# An antibody Fv against the metal binding domain of Ada

We start with an antibody Fv that rests against a largely helical face of the metal binding domain of Ada, mostly through its heavy-chain loops. Every structure and binding outcome here comes from computational prediction, and none is measured.

Target: MIQHSQISPEDLRSKIHSREICFGGNKQLKIYGLFSCRSGKRMKKENRVFFTDEKDALQNNYRPCGHCMREAYQQWKELIVKRKLQG

Starting design, numbered sequentially along each chain: VH: QVQLVQSGAEVKKPGSSVKVSCKASGGPSYFTYISWVRQAPGQGLEYLGEVELFYGKTNYNKKFKGRVTITADKSTSTAYMELSSLRSEDTAVYYCARTIFGVSPGFSWPIYWGQGTMVTVSS VL: DVVMTQSPLSLPVTLGQPASISCRSSQSLLNTISNRNLNWFQQRPGQSPRRLIYKISNRDSGVPDRFSGSGSGTDFTLKISRVEAEDVGVYYCMQNLRGPWTFGQGTKLEIK

The two are predicted to dock like this:
Amino acid sequence: MIQHSQISPEDLRSKIHSREICFGGNKQLKIYGLFSCRSGKRMKKENRVFFTDEKDALQNNYRPCGHCMREAYQQWKELIVKRKLQG
Amino acid sequence: QVQLVQSGAEVKKPGSSVKVSCKASGGPSYFTYISWVRQAPGQGLEYLGEVELFYGKTNYNKKFKGRVTITADKSTSTAYMELSSLRSEDTAVYYCARTIFGVSPGFSWPIYWGQGTMVTVSS
Amino acid sequence: DVVMTQSPLSLPVTLGQPASISCRSSQSLLNTISNRNLNWFQQRPGQSPRRLIYKISNRDSGVPDRFSGSGSGTDFTLKISRVEAEDVGVYYCMQNLRGPWTFGQGTKLEIK
């Protein structure tokens, strides 16, 4: 997880282009999503974080965005239900 | 049930390529990585790399950079590992392993293994 | 890359006796994010690897309680309190915290 305040705009653009950074996130809401997500464009820089992949986001306790990652969010909810039934 | 089924054994000549498949059934299509690990006869385990099944993001062990290509076909839930410029020391059993990432802190994330694919490189 | 070093590499044990396997990492595996760290795998003859222990000390589902893991930082231990015949195989430590997965050399457990 990389905070927006900890990376230069040039380095951020380079890492997104090279696919070293694949997701953005909101640290207040604990939600990660695609860079095309409209909600992310309104976010304050201090709340914005970046993830290398989905594993990085999940390991930091972020969930998929229910708008731009609808199918992933539904499967995320199913895993919670499955875990509770098993545990 | 989560299951991983790999393609069958292969015999290859030095300098050729091999492509091993790993079909994942059961479990989610998101939050899933397929990792590749090999084991030469009488030797330990060696990680080659991984692919995120749905998004196709890859990570490679630098030792195999330029020789290994790992891909995923999300429509069939199948990952592929291709190793090129084969040498006799590439003779090994190749395993795929599936990690399904849980969605809460402290939850054990399962690791499932394929049955292994023997690749023999001989002249 | 993190180098994982196991000892012993060969471990003959009498049935019913304890066994202990050591693993040392070349870099610290201290991590406050609890899901990735040091793992222990068992490989029975002719079989795929099976995870026994994750996050240093947590037993995976279906793993008997005679298996336990401990350690921190760079030094880790797998213990079997009473070895059974079904425990024959090779045991690997593995780290998945830093860079590529790296495995120890393996410890072959045999019955005397």

Heavy-chain Phe31 nestles among the target's Leu58, Trp76 and Leu79. CDR-H2 lies near the target's Glu54 and Lys55, while CDR-H3 reaches its Ile80 and Arg83. Light-chain Arg36 hydrogen-bonds to target Gln59. We compare each variant with its parent, the best design so far.

## 1. Methionine in place of heavy-chain Lys57

With methionine in place of Lys57, predicted binding is sharply reduced. This CDR-H2 lysine lies against target Cys22 and hydrogen-bonds to the backbone of target Thr52. Methionine cannot donate that bond, which may be why the variant has no reliable placement.

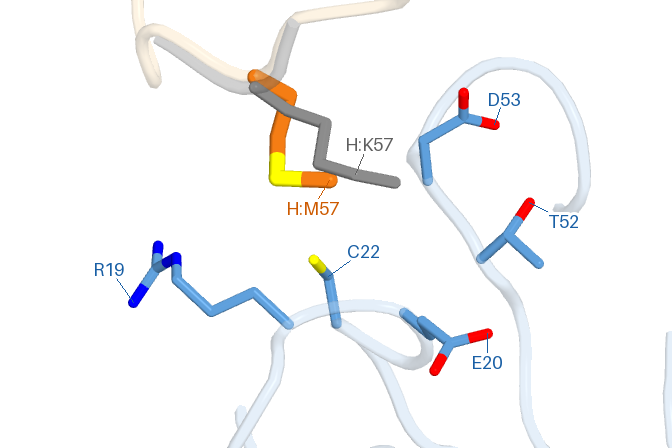
Methionine (orange) in place of heavy-chain Lys57 (gray), overlaid on the parent's pose, with target Cys22 and Thr52 (blue). Dashes in these pictures mark polar contacts in a single prediction; the text follows the consensus of the predictions, so the two can differ.

## 2. Glutamate in place of heavy-chain Lys57

Glutamate at the same position is strongly disfavored by the calculation. Again no dependable pose emerges. The lysine's hydrogen-bond donor is gone, and a negative charge probably sits poorly near the target's Glu20 and Asp53.

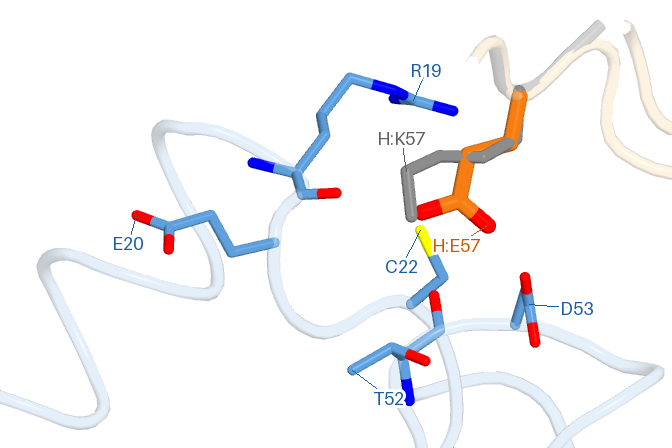
Glutamate in place of heavy-chain Lys57, overlaid on the parent's pose near target Glu20 and Asp53.

## 3. Methionine in place of heavy-chain Tyr30

In CDR-H1, methionine in place of Tyr30 brings a large predicted loss. Tyrosine hydrogen-bonds to target Glu71 and lies along Ala72 and Gln75 of that helix. The variant's pose is uncertain, so we cannot tell whether the ring or the hydroxyl matters more.

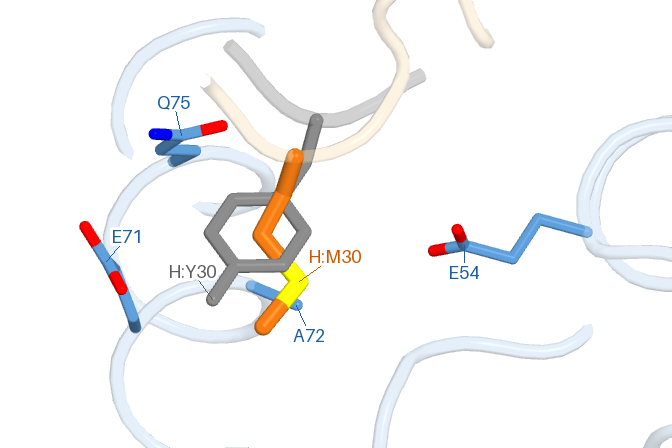
Methionine in place of heavy-chain Tyr30, with target Glu71, Ala72 and Gln75.

## 4. Alanine in place of heavy-chain Tyr33

The modelled interaction gets much weaker with alanine in place of Tyr33. The tyrosine hydrogen-bonds to target Asp53 and leans on target Lys55. Alanine is presumably too short for either role, and no convincing pose results.

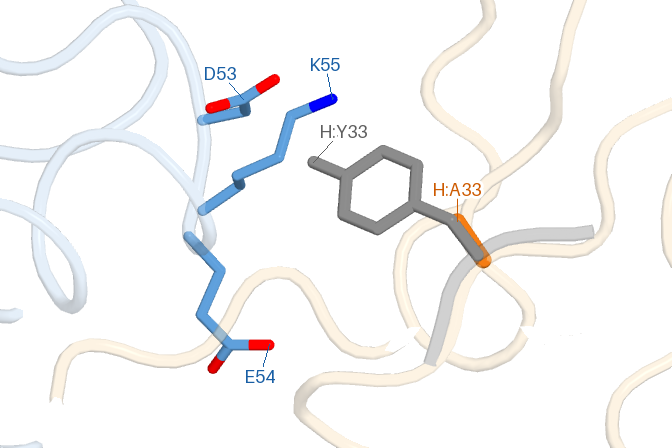
Alanine in place of heavy-chain Tyr33, overlaid on the parent's pose near target Asp53 and Lys55.

## 5. Tryptophan in place of heavy-chain Gly106

Turning to CDR-H3, tryptophan in place of Gly106 reduces predicted binding. Glycine only grazes target Arg83. A bulky ring might crowd or reshape the loop, but without a trustworthy pose that remains a guess.

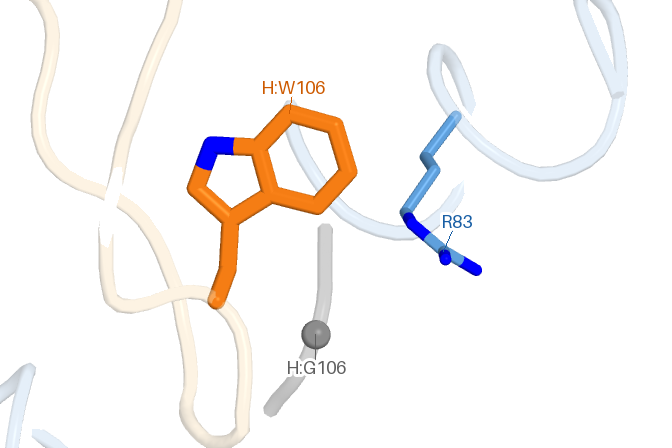
Tryptophan in place of heavy-chain Gly106, overlaid on the parent's pose near target Arg83.

## 6. Proline in place of heavy-chain Val103

Proline in place of Val103 gives a large predicted gain. Valine touches the target's Trp76, Leu79 and Ile80; proline keeps Ile80 and adds a backbone hydrogen bond to Arg83.

Nearby, heavy-chain Phe101 reaches target Leu58, heavy-chain Phe107 reaches target Leu79, and contact with target Asn61 passes from heavy-chain Pro105 to Ser104. Proline restricts the backbone, so it may hold the loop in a suitable shape. This variant becomes the parent.

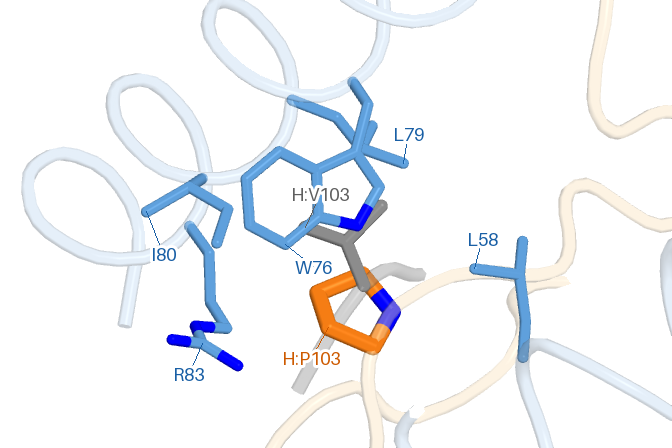
Proline in place of heavy-chain Val103, with target Ile80 and Arg83.

## 7. Proline in place of heavy-chain Phe101

With proline in place of Phe101, the modelled interface deteriorates. Phenylalanine covers the target's Glu54, Lys55 and Leu58, whereas proline meets only Leu79. The salt bridge from heavy-chain Glu50 to target Lys55 also disappears, suggesting that the ring helps seat this region.

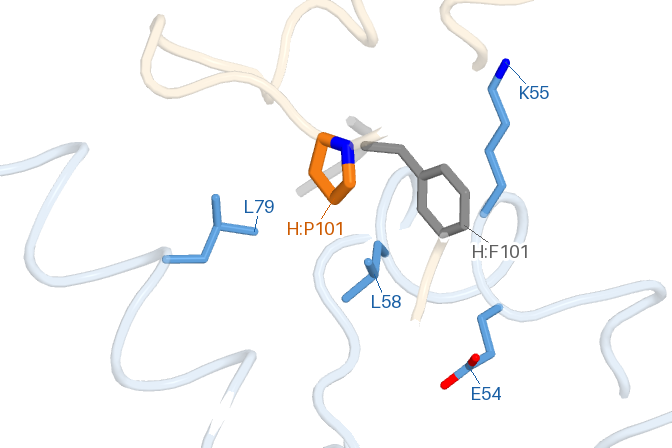
Proline in place of heavy-chain Phe101, with target Lys55, Leu58 and Leu79.

## 8. Tyrosine in place of heavy-chain Phe101

Tyrosine in place of Phe101 improves predicted binding. The ring stays on the target's Lys55 and Leu58 and trades Glu54 for Gln59, a polar neighbor that may suit the hydroxyl. Heavy-chain Tyr55 gains contact with target Met69, although heavy-chain Lys57 and Ser104 lose their hydrogen bonds to the target. We carry the tyrosine forward.

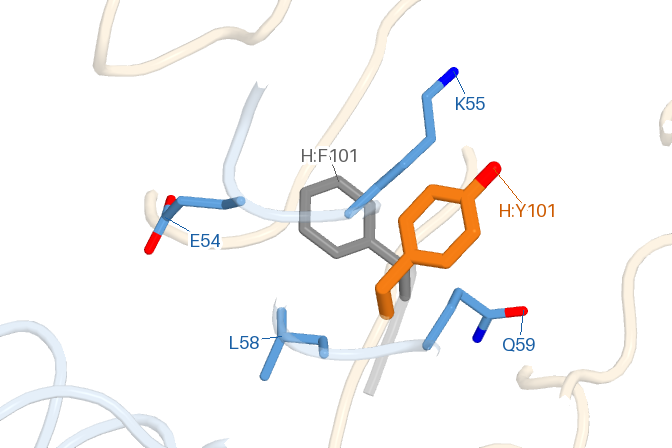
Tyrosine in place of heavy-chain Phe101, with target Lys55, Leu58 and Gln59.

## 9. Phenylalanine in place of heavy-chain Gly102

The calculation disfavors phenylalanine in place of Gly102. Glycine hardly reaches the target, while the ring lies against its Trp76, Leu79, Ile80 and Arg83. But heavy-chain Pro103 lets go of target Leu79 and Ile80, so the new packing seems to come at a neighbor's expense.

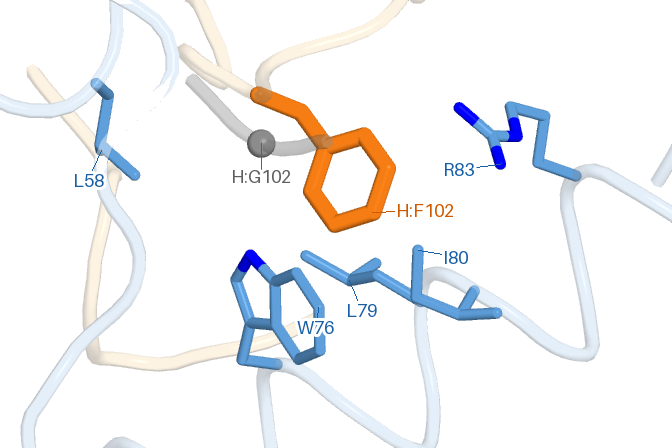
Phenylalanine in place of heavy-chain Gly102, with target Trp76, Leu79, Ile80 and Arg83.

## 10. Phenylalanine in place of heavy-chain Tyr33

Predicted binding falls steeply with phenylalanine in place of Tyr33. In this parent, tyrosine hydrogen-bonds to the target's Asp53 and to its backbone at Lys55. Removing only the hydroxyl leaves no reliable pose, which points to the importance of those bonds.

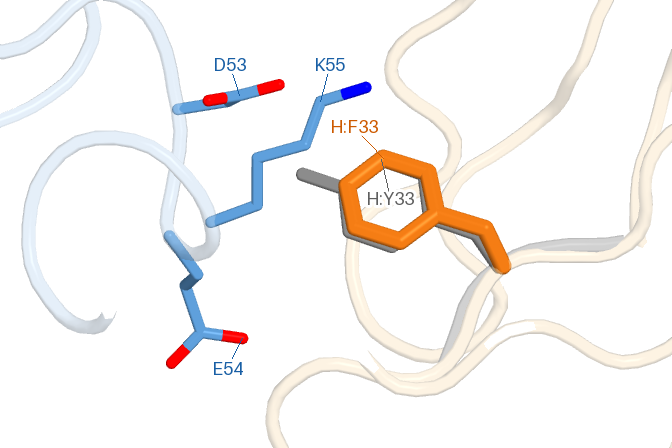
Phenylalanine in place of heavy-chain Tyr33, overlaid on the parent's pose near target Asp53 and Lys55.

## 11. Aspartate in place of heavy-chain Ser104

With aspartate in place of Ser104, the modelled interaction gets stronger. Serine merely brushes target Asn61, whereas aspartate forms a salt bridge with target Arg83. That pairing apparently outweighs a lost backbone hydrogen bond between heavy-chain Ser29 and target Gln75. This is our new parent.

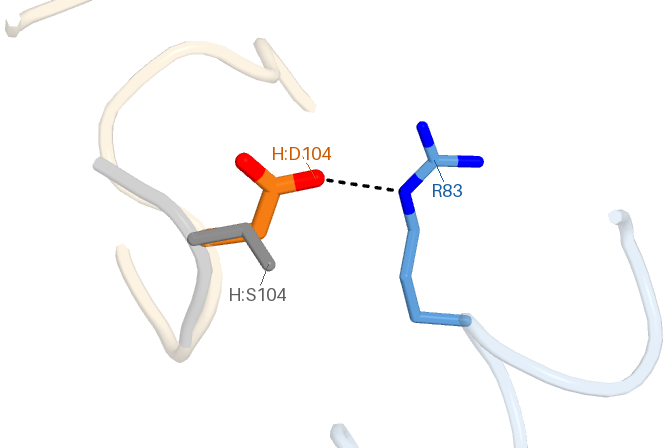
Aspartate in place of heavy-chain Ser104, with target Arg83.

## 12. Arginine in place of heavy-chain Gly102

Arginine in place of Gly102 produces a large predicted loss. Like glycine, it only skims target Leu79, and heavy-chain Trp109 loses contact with target Leu79 and Lys82. A long, positive side chain is probably ill suited to a hydrophobic patch bordered by target Arg83.

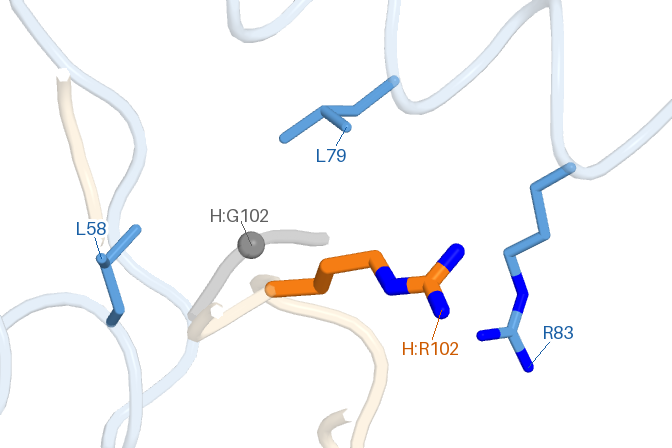
Arginine in place of heavy-chain Gly102, with target Leu58, Leu79 and Arg83.

## 13. Phenylalanine in place of heavy-chain Gly102, alongside Asp104

On the present parent, phenylalanine in place of Gly102 leaves predicted binding essentially unchanged. The ring again takes target Leu79 and Ile80 from heavy-chain Pro103. The contacts do not explain why the exchange is neutral this time. We keep glycine.

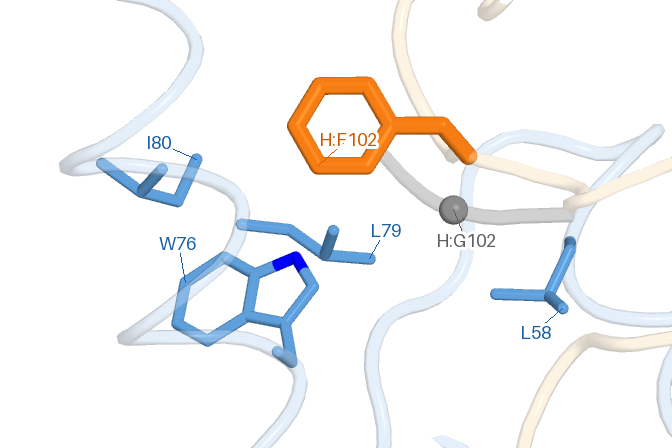
Phenylalanine in place of heavy-chain Gly102, with target Leu79 and Ile80.

## 14. Methionine in place of heavy-chain Tyr33

Methionine in place of Tyr33 weakens the modelled interaction. It makes no lasting contact with the target, so tyrosine's hydrogen bonds to Asp53 and Lys55 there are lost. As with alanine and phenylalanine, the missing hydroxyl is a likely cause.

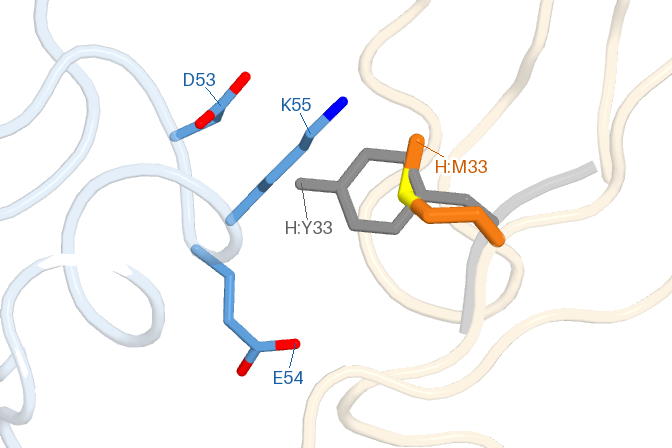
Methionine in place of heavy-chain Tyr33, with target Asp53 and Lys55.

## 15. Aspartate in place of heavy-chain Phe107

Aspartate in place of Phe107 is heavily disfavored by the calculation. Phenylalanine rests against target Arg83, while aspartate scarcely reaches it and forms no salt bridge. Opposite charge alone seems a poor replacement for the ring's broad surface.

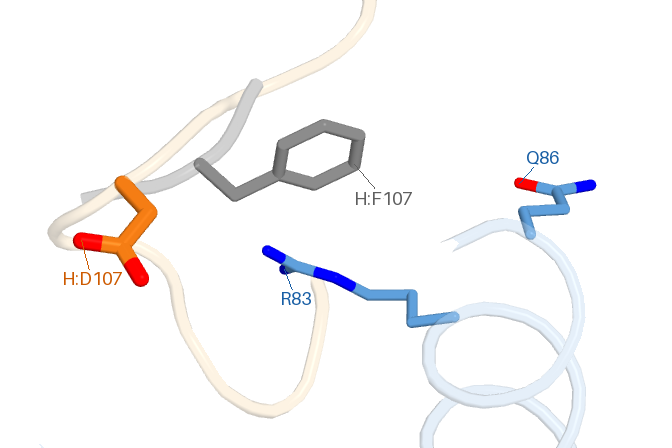
Aspartate in place of heavy-chain Phe107, with target Arg83 and Gln86.

## 16. Methionine in place of heavy-chain Phe31

The modelled interface deteriorates markedly with methionine in place of Phe31. Methionine keeps the target's Leu58, Gln75 and Trp76 and makes a backbone hydrogen bond to Glu54, but loses Pro64, Ala72 and Leu79. A slender, flexible side chain probably underfills this pocket.

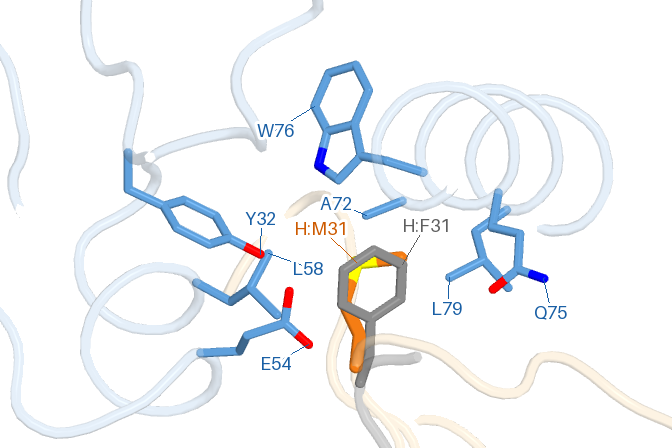
Methionine in place of heavy-chain Phe31, with target Leu58, Ala72, Trp76 and Leu79.

## 17. Threonine in place of heavy-chain Ile100

Predicted binding is about the same with threonine in place of Ile100. Both make only glancing contact with target Leu79, which may explain the tolerance. Heavy-chain Pro105 gains a backbone hydrogen bond to target Gln59 without evident benefit, and isoleucine stays.

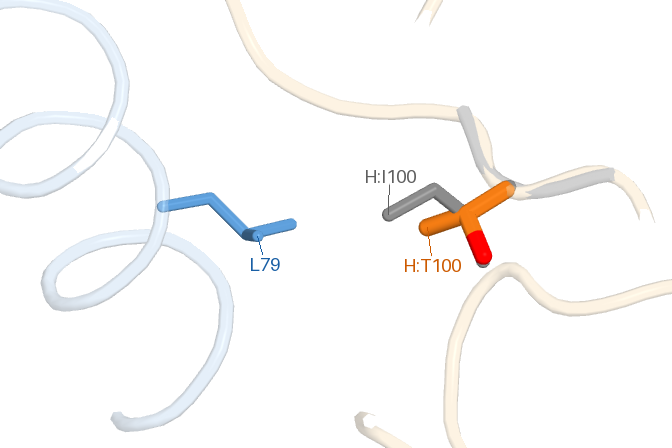
Threonine in place of heavy-chain Ile100, with target Leu79.

## 18. Valine in place of heavy-chain Pro103

Returning to valine in place of Pro103 gives a predicted loss. Both residues touch the target's Trp76, Leu79 and Ile80, though light-chain Ser34 loses a hydrogen bond to target Gln59. Such similar packing fits the idea that proline acts through loop shape.

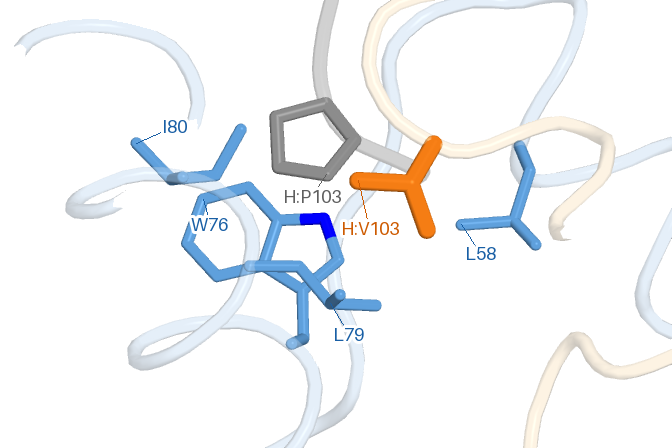
Valine in place of heavy-chain Pro103, with target Trp76, Leu79 and Ile80.

## What this target wants from a binder

The best design is variant 11, combining heavy-chain Tyr101, Pro103 and Asp104. Its predicted binding is greatly improved over the start, and its interface is modelled with confidence.

Final design: VH: QVQLVQSGAEVKKPGSSVKVSCKASGGPSYFTYISWVRQAPGQGLEYLGEVELFYGKTNYNKKFKGRVTITADKSTSTAYMELSSLRSEDTAVYYCARTIYGPDPGFSWPIYWGQGTMVTVSS VL: DVVMTQSPLSLPVTLGQPASISCRSSQSLLNTISNRNLNWFQQRPGQSPRRLIYKISNRDSGVPDRFSGSGSGTDFTLKISRVEAEDVGVYYCMQNLRGPWTFGQGTKLEIK

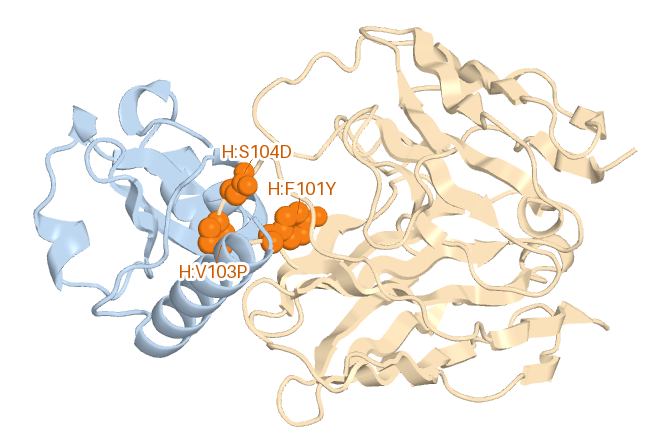
The final complex, with the target pale blue, the binder pale orange and the substituted side chains as orange spheres.

The predictions favor aromatic side chains across the heavy chain: Phe31 in the pocket around target Leu58 and Trp76, Tyr101 over target Lys55 and Leu58, and Phe107 against target Arg83. Heavy-chain Tyr30 and Tyr33 add hydroxyls for the target's Glu71 and Asp53, and heavy-chain Lys57 suits its acidic surroundings. In CDR-H3, they favor a rigid proline at 103 and an aspartate at 104 that pairs with target Arg83.

They disfavor replacing those rings with nonaromatic side chains, or removing the hydroxyl of heavy-chain Tyr33 or the positive charge of heavy-chain Lys57. Heavy-chain positions 102 and 106 appear best left as glycine, since the bulky replacements tried bring no predicted gain, even when they touch more of the target.